Mutating a minibinder against an Actinomycetota NAD(+) kinase

The target was NAD(+) kinase from Actinomycetota: MDAPSGGATETAVLALNEAVLEKTAAGHTIRLDVALDGAYFTPYAADGLIVATATGSTAYAFSARGPIVEPTHRALLLTPVSPHMLFDRTLILDDDSDVCLTVSGNREAALVVDGRHLGDLQPGDIVRCRASSHVARLVLSGPRDFHAILKAKFGLSDR

The starting binder was: MSEENKEEVELPFLLIEVELSGGSENEEIKKAMSELSADEQKKSSAKSLFEIYGDDIGEDSPFYVDDEEIELPFN

Here is the predicted structure of the unmutated complex.
Amino acid sequence: MDAPSGGATETAVLALNEAVLEKTAAGHTIRLDVALDGAYFTPYAADGLIVATATGSTAYAFSARGPIVEPTHRALLLTPVSPHMLFDRTLILDDDSDVCLTVSGNREAALVVDGRHLGDLQPGDIVRCRASSHVARLVLSGPRDFHAILKAKFGLSDR
Amino acid sequence: MSEENKEEVELPFLLIEVELSGGSENEEIKKAMSELSADEQKKSSAKSLFEIYGDDIGEDSPFYVDDEEIELPFN
């Protein structure tokens, strides 16, 4: 594909924080078959599965008990929401990783990207997540101390 | 920018490309993706950064996706 356009295409969109496949409001836990870099990895059984950036590590992924990551760090973070499985930790992947999530089992899954519900995926649907060639950039008037921002945000003690 | 040792800092952020793939026939999702405005998506992304860096974002803090400057959501 000759990727000549911006981030939103007929079959693709961009996320700064995360893409989430999660149970619908009326549903039970969902089942997702995950493939990494073209090889089957493992099924996830959970309320949802978050594919986040480092920027997204302080958003939904944080609430799902993922690690805080400095926002400019290049990685994909794969975090289950309320998992019903022993492997319940965030998997941090290199920025060249290719994550494919296939809806399995009998239940639909909502696709939510940066908090926007795009619709419901049916069993057999596949969502592919990877670092985009498009880059977001913010210019600030001087360096910023993310650690001081965290300290203020969470009221962390000096003692 | 003053010459008093203060320099602008450009912070790059990874974007995830989220694609419906594998021959999926989900017309609801395809339609939603095709109707999502690039400008609306970029503005939504900018809001996330304001939650992190908000006190430091001023009138001289341009936000870009690729070559395109995006109007900040403060306006």

Nothing was measured in a lab; all structures and effects on binding were predicted by a model.

Round 1 tried Lys6→Trp/Glu8→Ile on the starting binder, the initial parent sequence. Bottom line: poorer predicted binding. Trp6 picked up target Ser141, but Ile8 only grazed target Val139, where the glutamate had packed. The pair was dropped, since only improvements were carried forward.

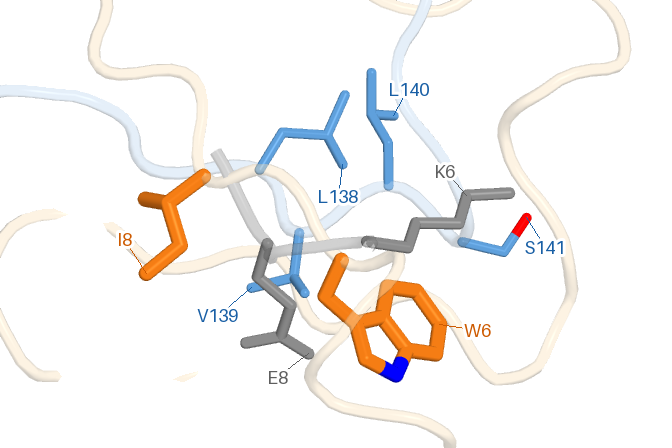
Lys6→Trp/Glu8→Ile near target Val139 and Ser141, with old side chains gray, new ones orange and target residues blue. Dashes in these pictures mark polar contacts in a single prediction; only those that persist from model to model count as bonds in the text.

The thing to know about round 2, Lys30→Arg/Asp66→Glu, is that it left the modelled interaction about as strong. Arg30 hydrogen-bonded to the backbone of target Thr9, perhaps offsetting the hydrogen bonds position 66 lost with target His134, Val135 and Arg137.

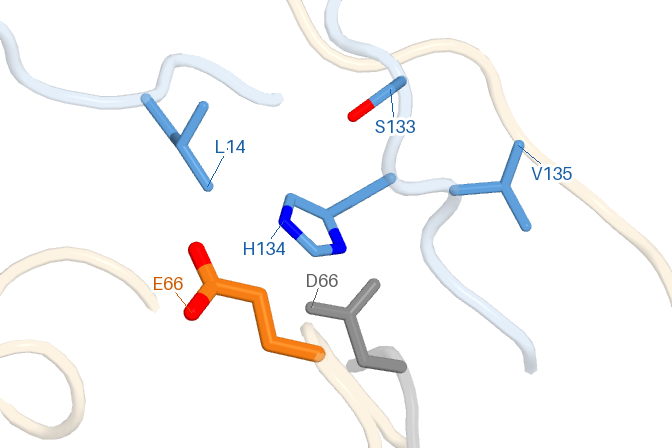
Asp66→Glu beside target Leu14, His134 and Val135.

In round 3, Leu20→Gln/Tyr53→Ala reduced predicted target engagement. Gln20 traded a backbone bond to target Thr11 for a hydrogen bond to target Asp125. Ala53 lost the ring's packing against target Leu138, Leu140, Arg144 and Ile149, and the binder shifted. Uncovering that largely hydrophobic patch was a plausible cost.

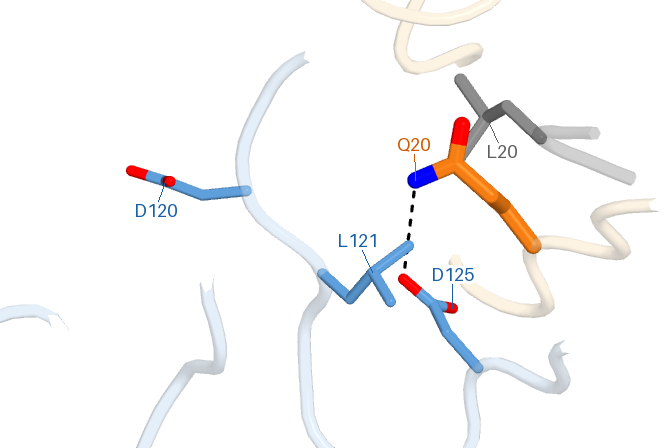
Leu20→Gln near target Leu121 and Asp125.

Predicted binding after round 4, Glu17→Gln/Val18→Gly, was reduced. Gln17 lost the salt bridge to target Arg130, and glycine had no side chain to replace valine against target Ala19, Val113 and Cys129. Both positions took new backbone partners, suggesting that the strand had slipped out of register.

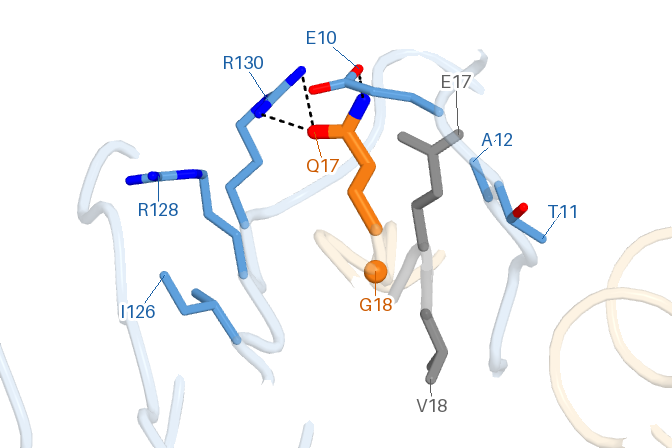
Glu17→Gln/Val18→Gly with target Thr11, Arg128 and Arg130.

Round 5, Glu19→Arg/Met33→Tyr, versus the parent sequence: weaker in the prediction. Glu19 had formed a salt bridge with target Arg130, whereas the oppositely charged Arg19 paired with target Glu10 in a shifted pose. Tyr33 hydrogen-bonded to the backbone of target Ala12 but lost target Leu118. Either mutation could have been responsible.

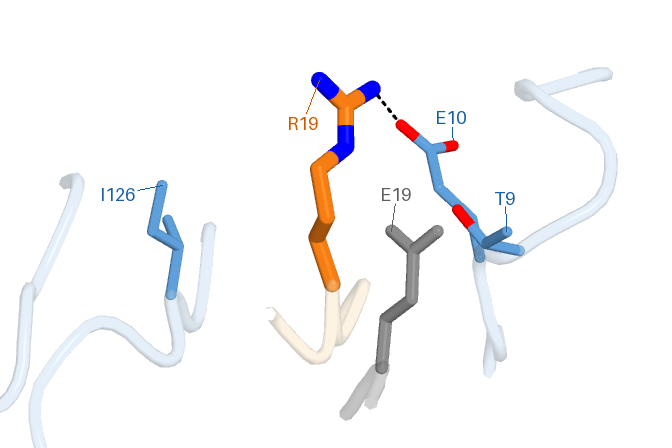
Glu19→Arg near target Glu10 and Ile126.

Bottom line on round 6, Val9→Trp/Ser34→Arg: predicted binding was essentially unaffected. Trp9 kept valine's backbone bond to target Leu140 and its contact with target Gly142 and Pro143, so the extra bulk apparently added little. Arg34 settled against target Glu10, which serine had only brushed.

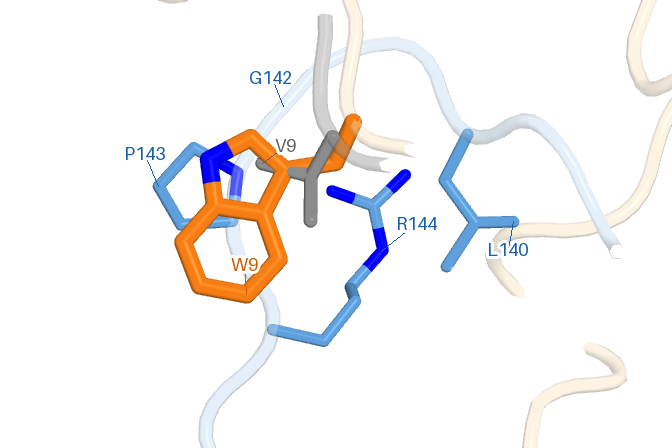
Val9→Trp alongside target Leu140, Gly142 and Pro143.

The thing to know about round 7, Glu28→Leu/Ile29→Tyr, is that it weakened the computed interaction. Glu28 had rested on target Gly119, and Ile29 on target Leu111, Leu118, Gly119 and Leu121. Neither replacement held a lasting contact, possibly because tyrosine was too large for that leucine-rich surface.

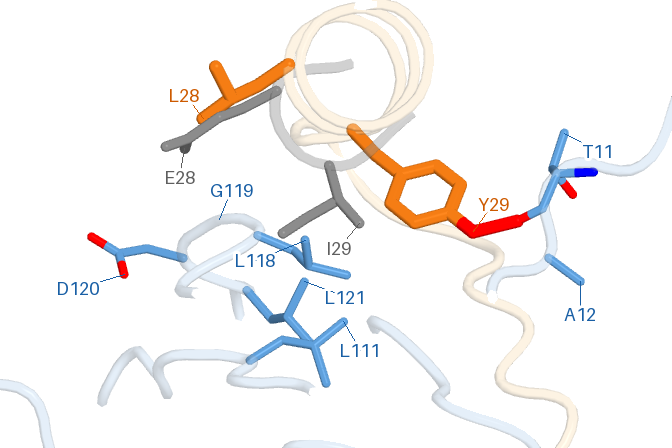
Glu28→Leu/Ile29→Tyr with target Leu111, Leu118 and Leu121.

In round 8, Val18→Lys/Ala32→Arg sharply reduced predicted engagement. Lys18 left valine's hydrophobic site for a salt bridge with target Asp125, and the binder moved. Arg32 kept alanine's contact with target Leu118 and added a bond to the backbone of target His117, so the difficulty of burying lysine seemed the likelier cause.

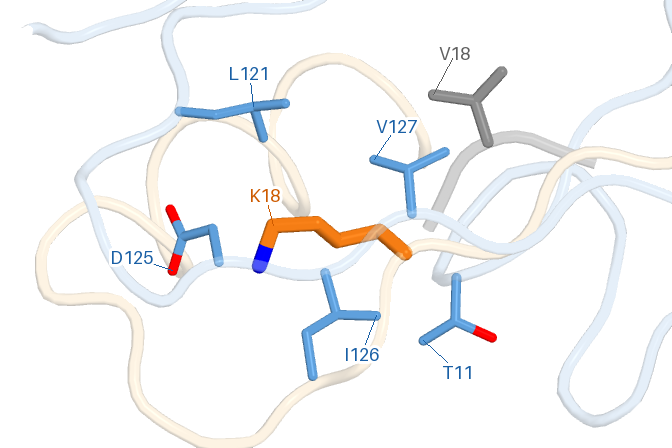
Val18→Lys near target Thr11, Leu121 and Asp125.

After round 9, Phe13→Ala/Ile57→Leu, modelled binding fell. Phe13 had nestled among target Pro71, Thr72, Ala136 and Leu138. Alanine lost that packing, Leu57 let go of target Leu138, and the backbone pairing shifted. The ring probably helped hold the strand in place.

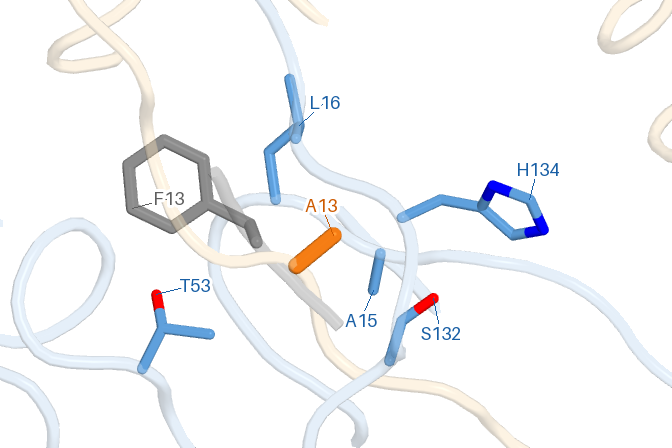
Phe13→Ala with target Leu16, Ser132 and His134.

Round 10, Val9→Trp/Ile16→Thr, versus the parent sequence: roughly equivalent in predicted binding. Trp9 again preserved valine's contacts. Thr16 lost target Val51, Ala52, Thr53 and Leu76, but kept the backbone bond to target Ala15 and the packing against target Cys129. Its isoleucine-like branching may have been enough.

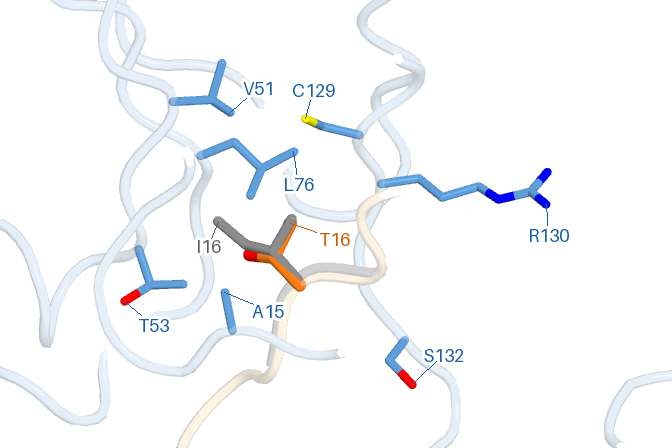
Ile16→Thr among target Ala15, Val51, Leu76 and Cys129.

Bottom line on round 11, Ala32→Leu/Ser48→Val: poorer predicted binding. Leu32 touched target Leu118 just as alanine had, while Val48 lacked the hydroxyl for serine's hydrogen bond to target Asn17. The pose also moved, and the contacts did not settle which mutation mattered.

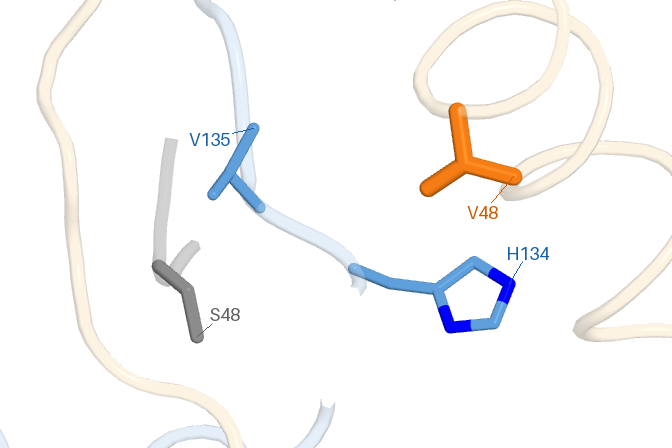
Ser48→Val with target His134 and Val135.

The thing to know about round 12, Ile16→Asn/Lys30→Met, is that it weakened the modelled interaction. Asn16 abandoned isoleucine's packing and switched its backbone bond from target Ala15 to Val13. Met30, like lysine, hardly reached the target. Asparagine, more polar than threonine and differently branched, probably suited the mostly nonpolar site less well.

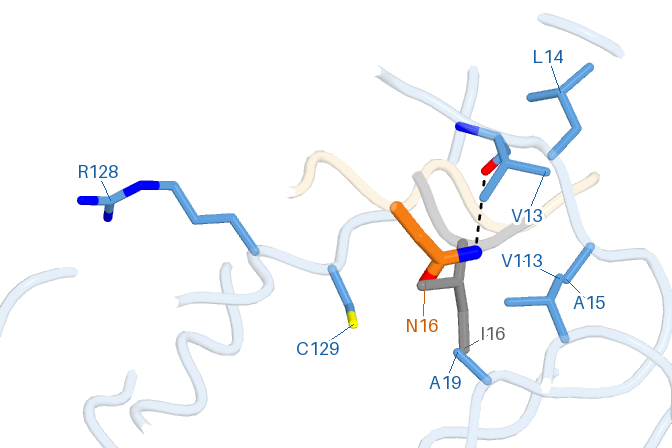
Ile16→Asn near target Val13, Ala15 and Cys129.

In round 13, Ser34→Ala/Pro62→Lys improved predicted engagement, and this design became the parent sequence. Position 34 stayed at the fringe, and Lys62 kept the backbone bond to target Val139 while losing proline's packing there. Elsewhere, binder Asp60 gained a hydrogen bond to target Ser141 and binder Leu72 reached target Leu138, although binder Ser48 lost its bond to target Asn17. Removing proline may have relaxed the strand, but the local contacts did not explain the gain.

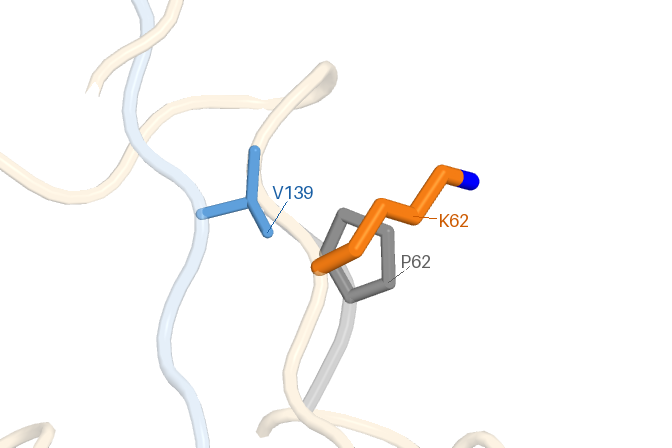
Pro62→Lys beside target Val139.

Predicted binding after round 14, Leu15→Ala/Tyr64→Arg, was lower than for the new parent sequence. Both positions kept their backbone bonds, but Ala15 lost packing against target Leu16, His134 and Ala136, and Arg64 against target Arg137 and Val139. Backbone pairing alone seemed insufficient.

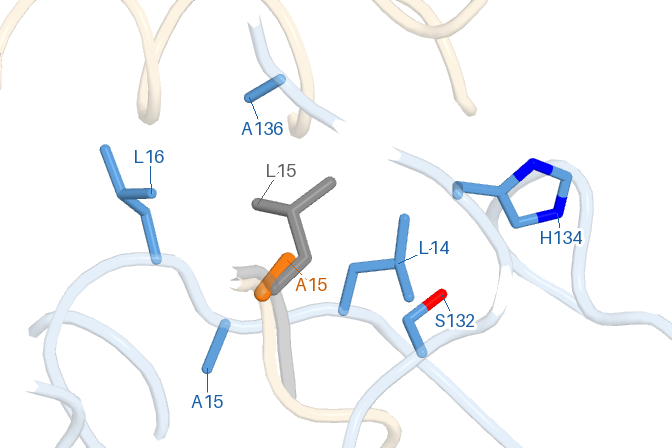
Leu15→Ala with target Leu16, His134 and Ala136.

Round 15, Glu19→Asp/Phe63→Pro, versus the parent sequence: far weaker in the prediction. The shorter Asp19 lost the salt bridges to target Arg128 and Arg130 as the binder shifted. Pro63 kept target Leu138 but lost target Ala136 and Arg137. Proline lacks a backbone NH and may also have distorted its strand.

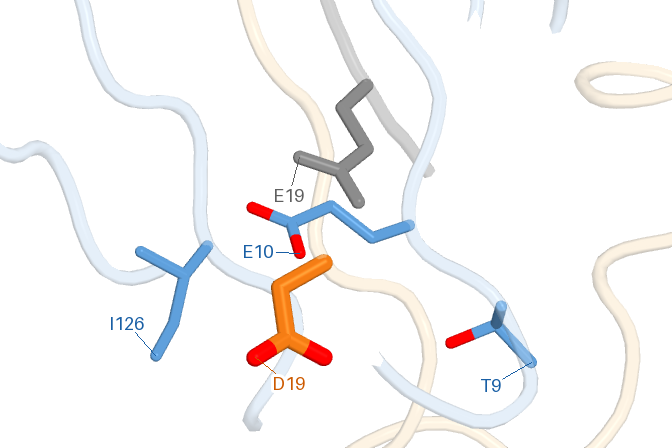
Glu19→Asp near target Thr9, Glu10 and Ile126.

Bottom line on round 16, Ile16→Lys/Ser61→Asn: much poorer predicted binding. Lys16 lost isoleucine's packing and moved its backbone bond from target Ala15 to Val13. Asn61 made fuller contact with target Val139 and Leu140 than serine had, which pointed to charge at position 16 as the likely problem.

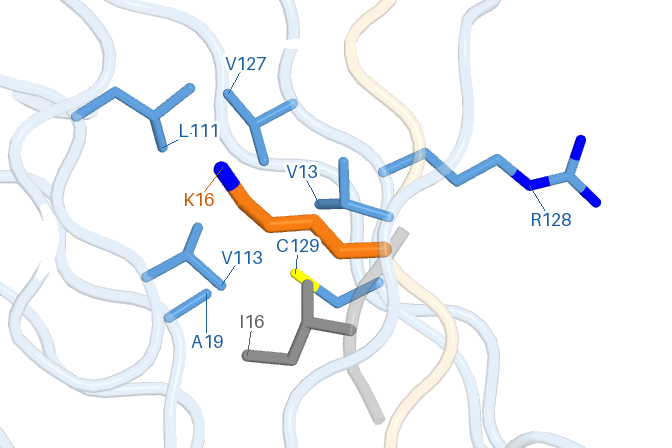
Ile16→Lys among target Val13, Val113 and Cys129.

The thing to know about round 17, Leu14→Ile/Glu17→Asp, is that it left predicted binding about the same. Ile14 kept target Thr53 and Arg74 but lost target Ala131. Asp17 held its backbone bond to target Arg130 and exchanged the salt bridge for a hydrogen bond to target Ser132, perhaps an even trade.

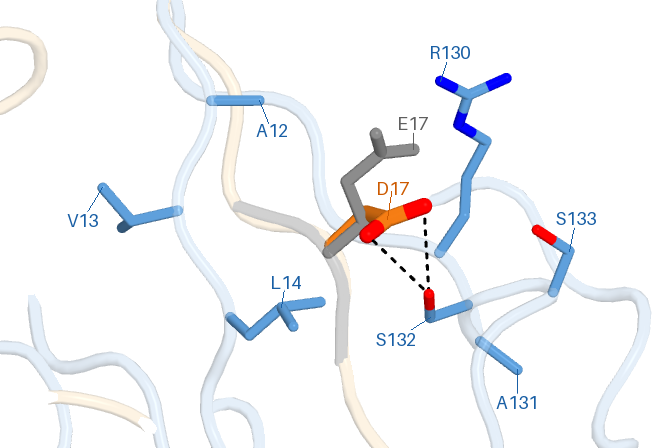
Glu17→Asp beside target Arg130 and Ser132.

In round 18, Leu14→Gln/Ser45→Ile improved predicted engagement, and both mutations were kept. Gln14 replaced leucine's packing against target Thr53, Arg74 and Ala131 with a hydrogen bond to the backbone of target Ala75. Ile45 lay against target Leu16, as serine had, but offered more hydrophobic surface. Either could have helped. Binder Ile16 also repacked, leaving target Val51, Leu76 and Cys129 for target Ala15, Glu18 and Arg130.

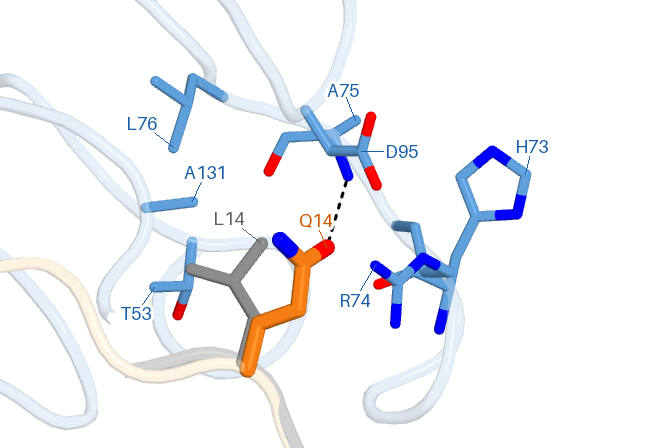
Leu14→Gln near target Thr53, Arg74 and Ala75.

The best design overall carried Leu14→Gln/Ser34→Ala/Ser45→Ile/Pro62→Lys. It was predicted to bind far better than the start, with a confidently modelled interface.

Its sequence was: MSEENKEEVELPFQLIEVELSGGSENEEIKKAMAELSADEQKKSIAKSLFEIYGDDIGEDSKFYVDDEEIELPFN

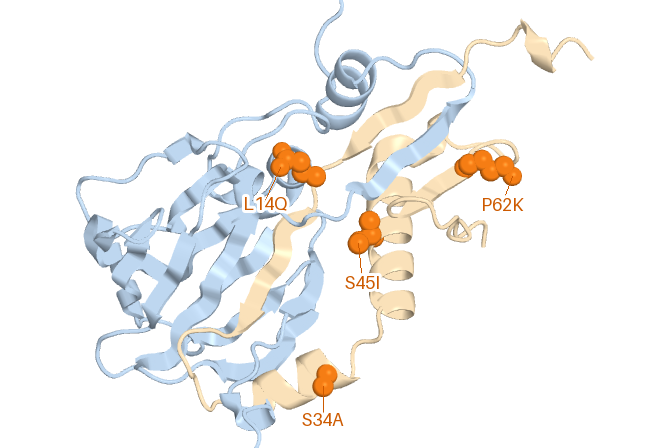
The final complex, with the target pale blue, the binder pale orange and the mutated side chains as orange spheres.

Taken together, the predictions favored a binder whose strands paired with the target backbone, through binder positions 9 to 21 and 62 to 64, backed by hydrophobic side chains. That meant aromatics at binder positions 13, 53, 63 and 64, aliphatic residues at 15, 18 and 29, and an uncharged, beta-branched residue at 16, where threonine was tolerated. Glutamate was preferred at binder position 19, facing target Arg128 and Arg130, while positions 9, 17 and 66 accepted tryptophan, aspartate and glutamate, respectively.

The predicted gains came from binder Ala34 with Lys62 and Gln14 with Ile45. The changes to avoid were lysine at 16 or 18, asparagine at 16, proline at 63, tyrosine at 29, and trimming hydrophobic anchors to alanine or glycine. Every round that shifted the pose fared worse, even when new salt bridges formed. Since all mutations came in pairs, these preferences for single positions remained inferences.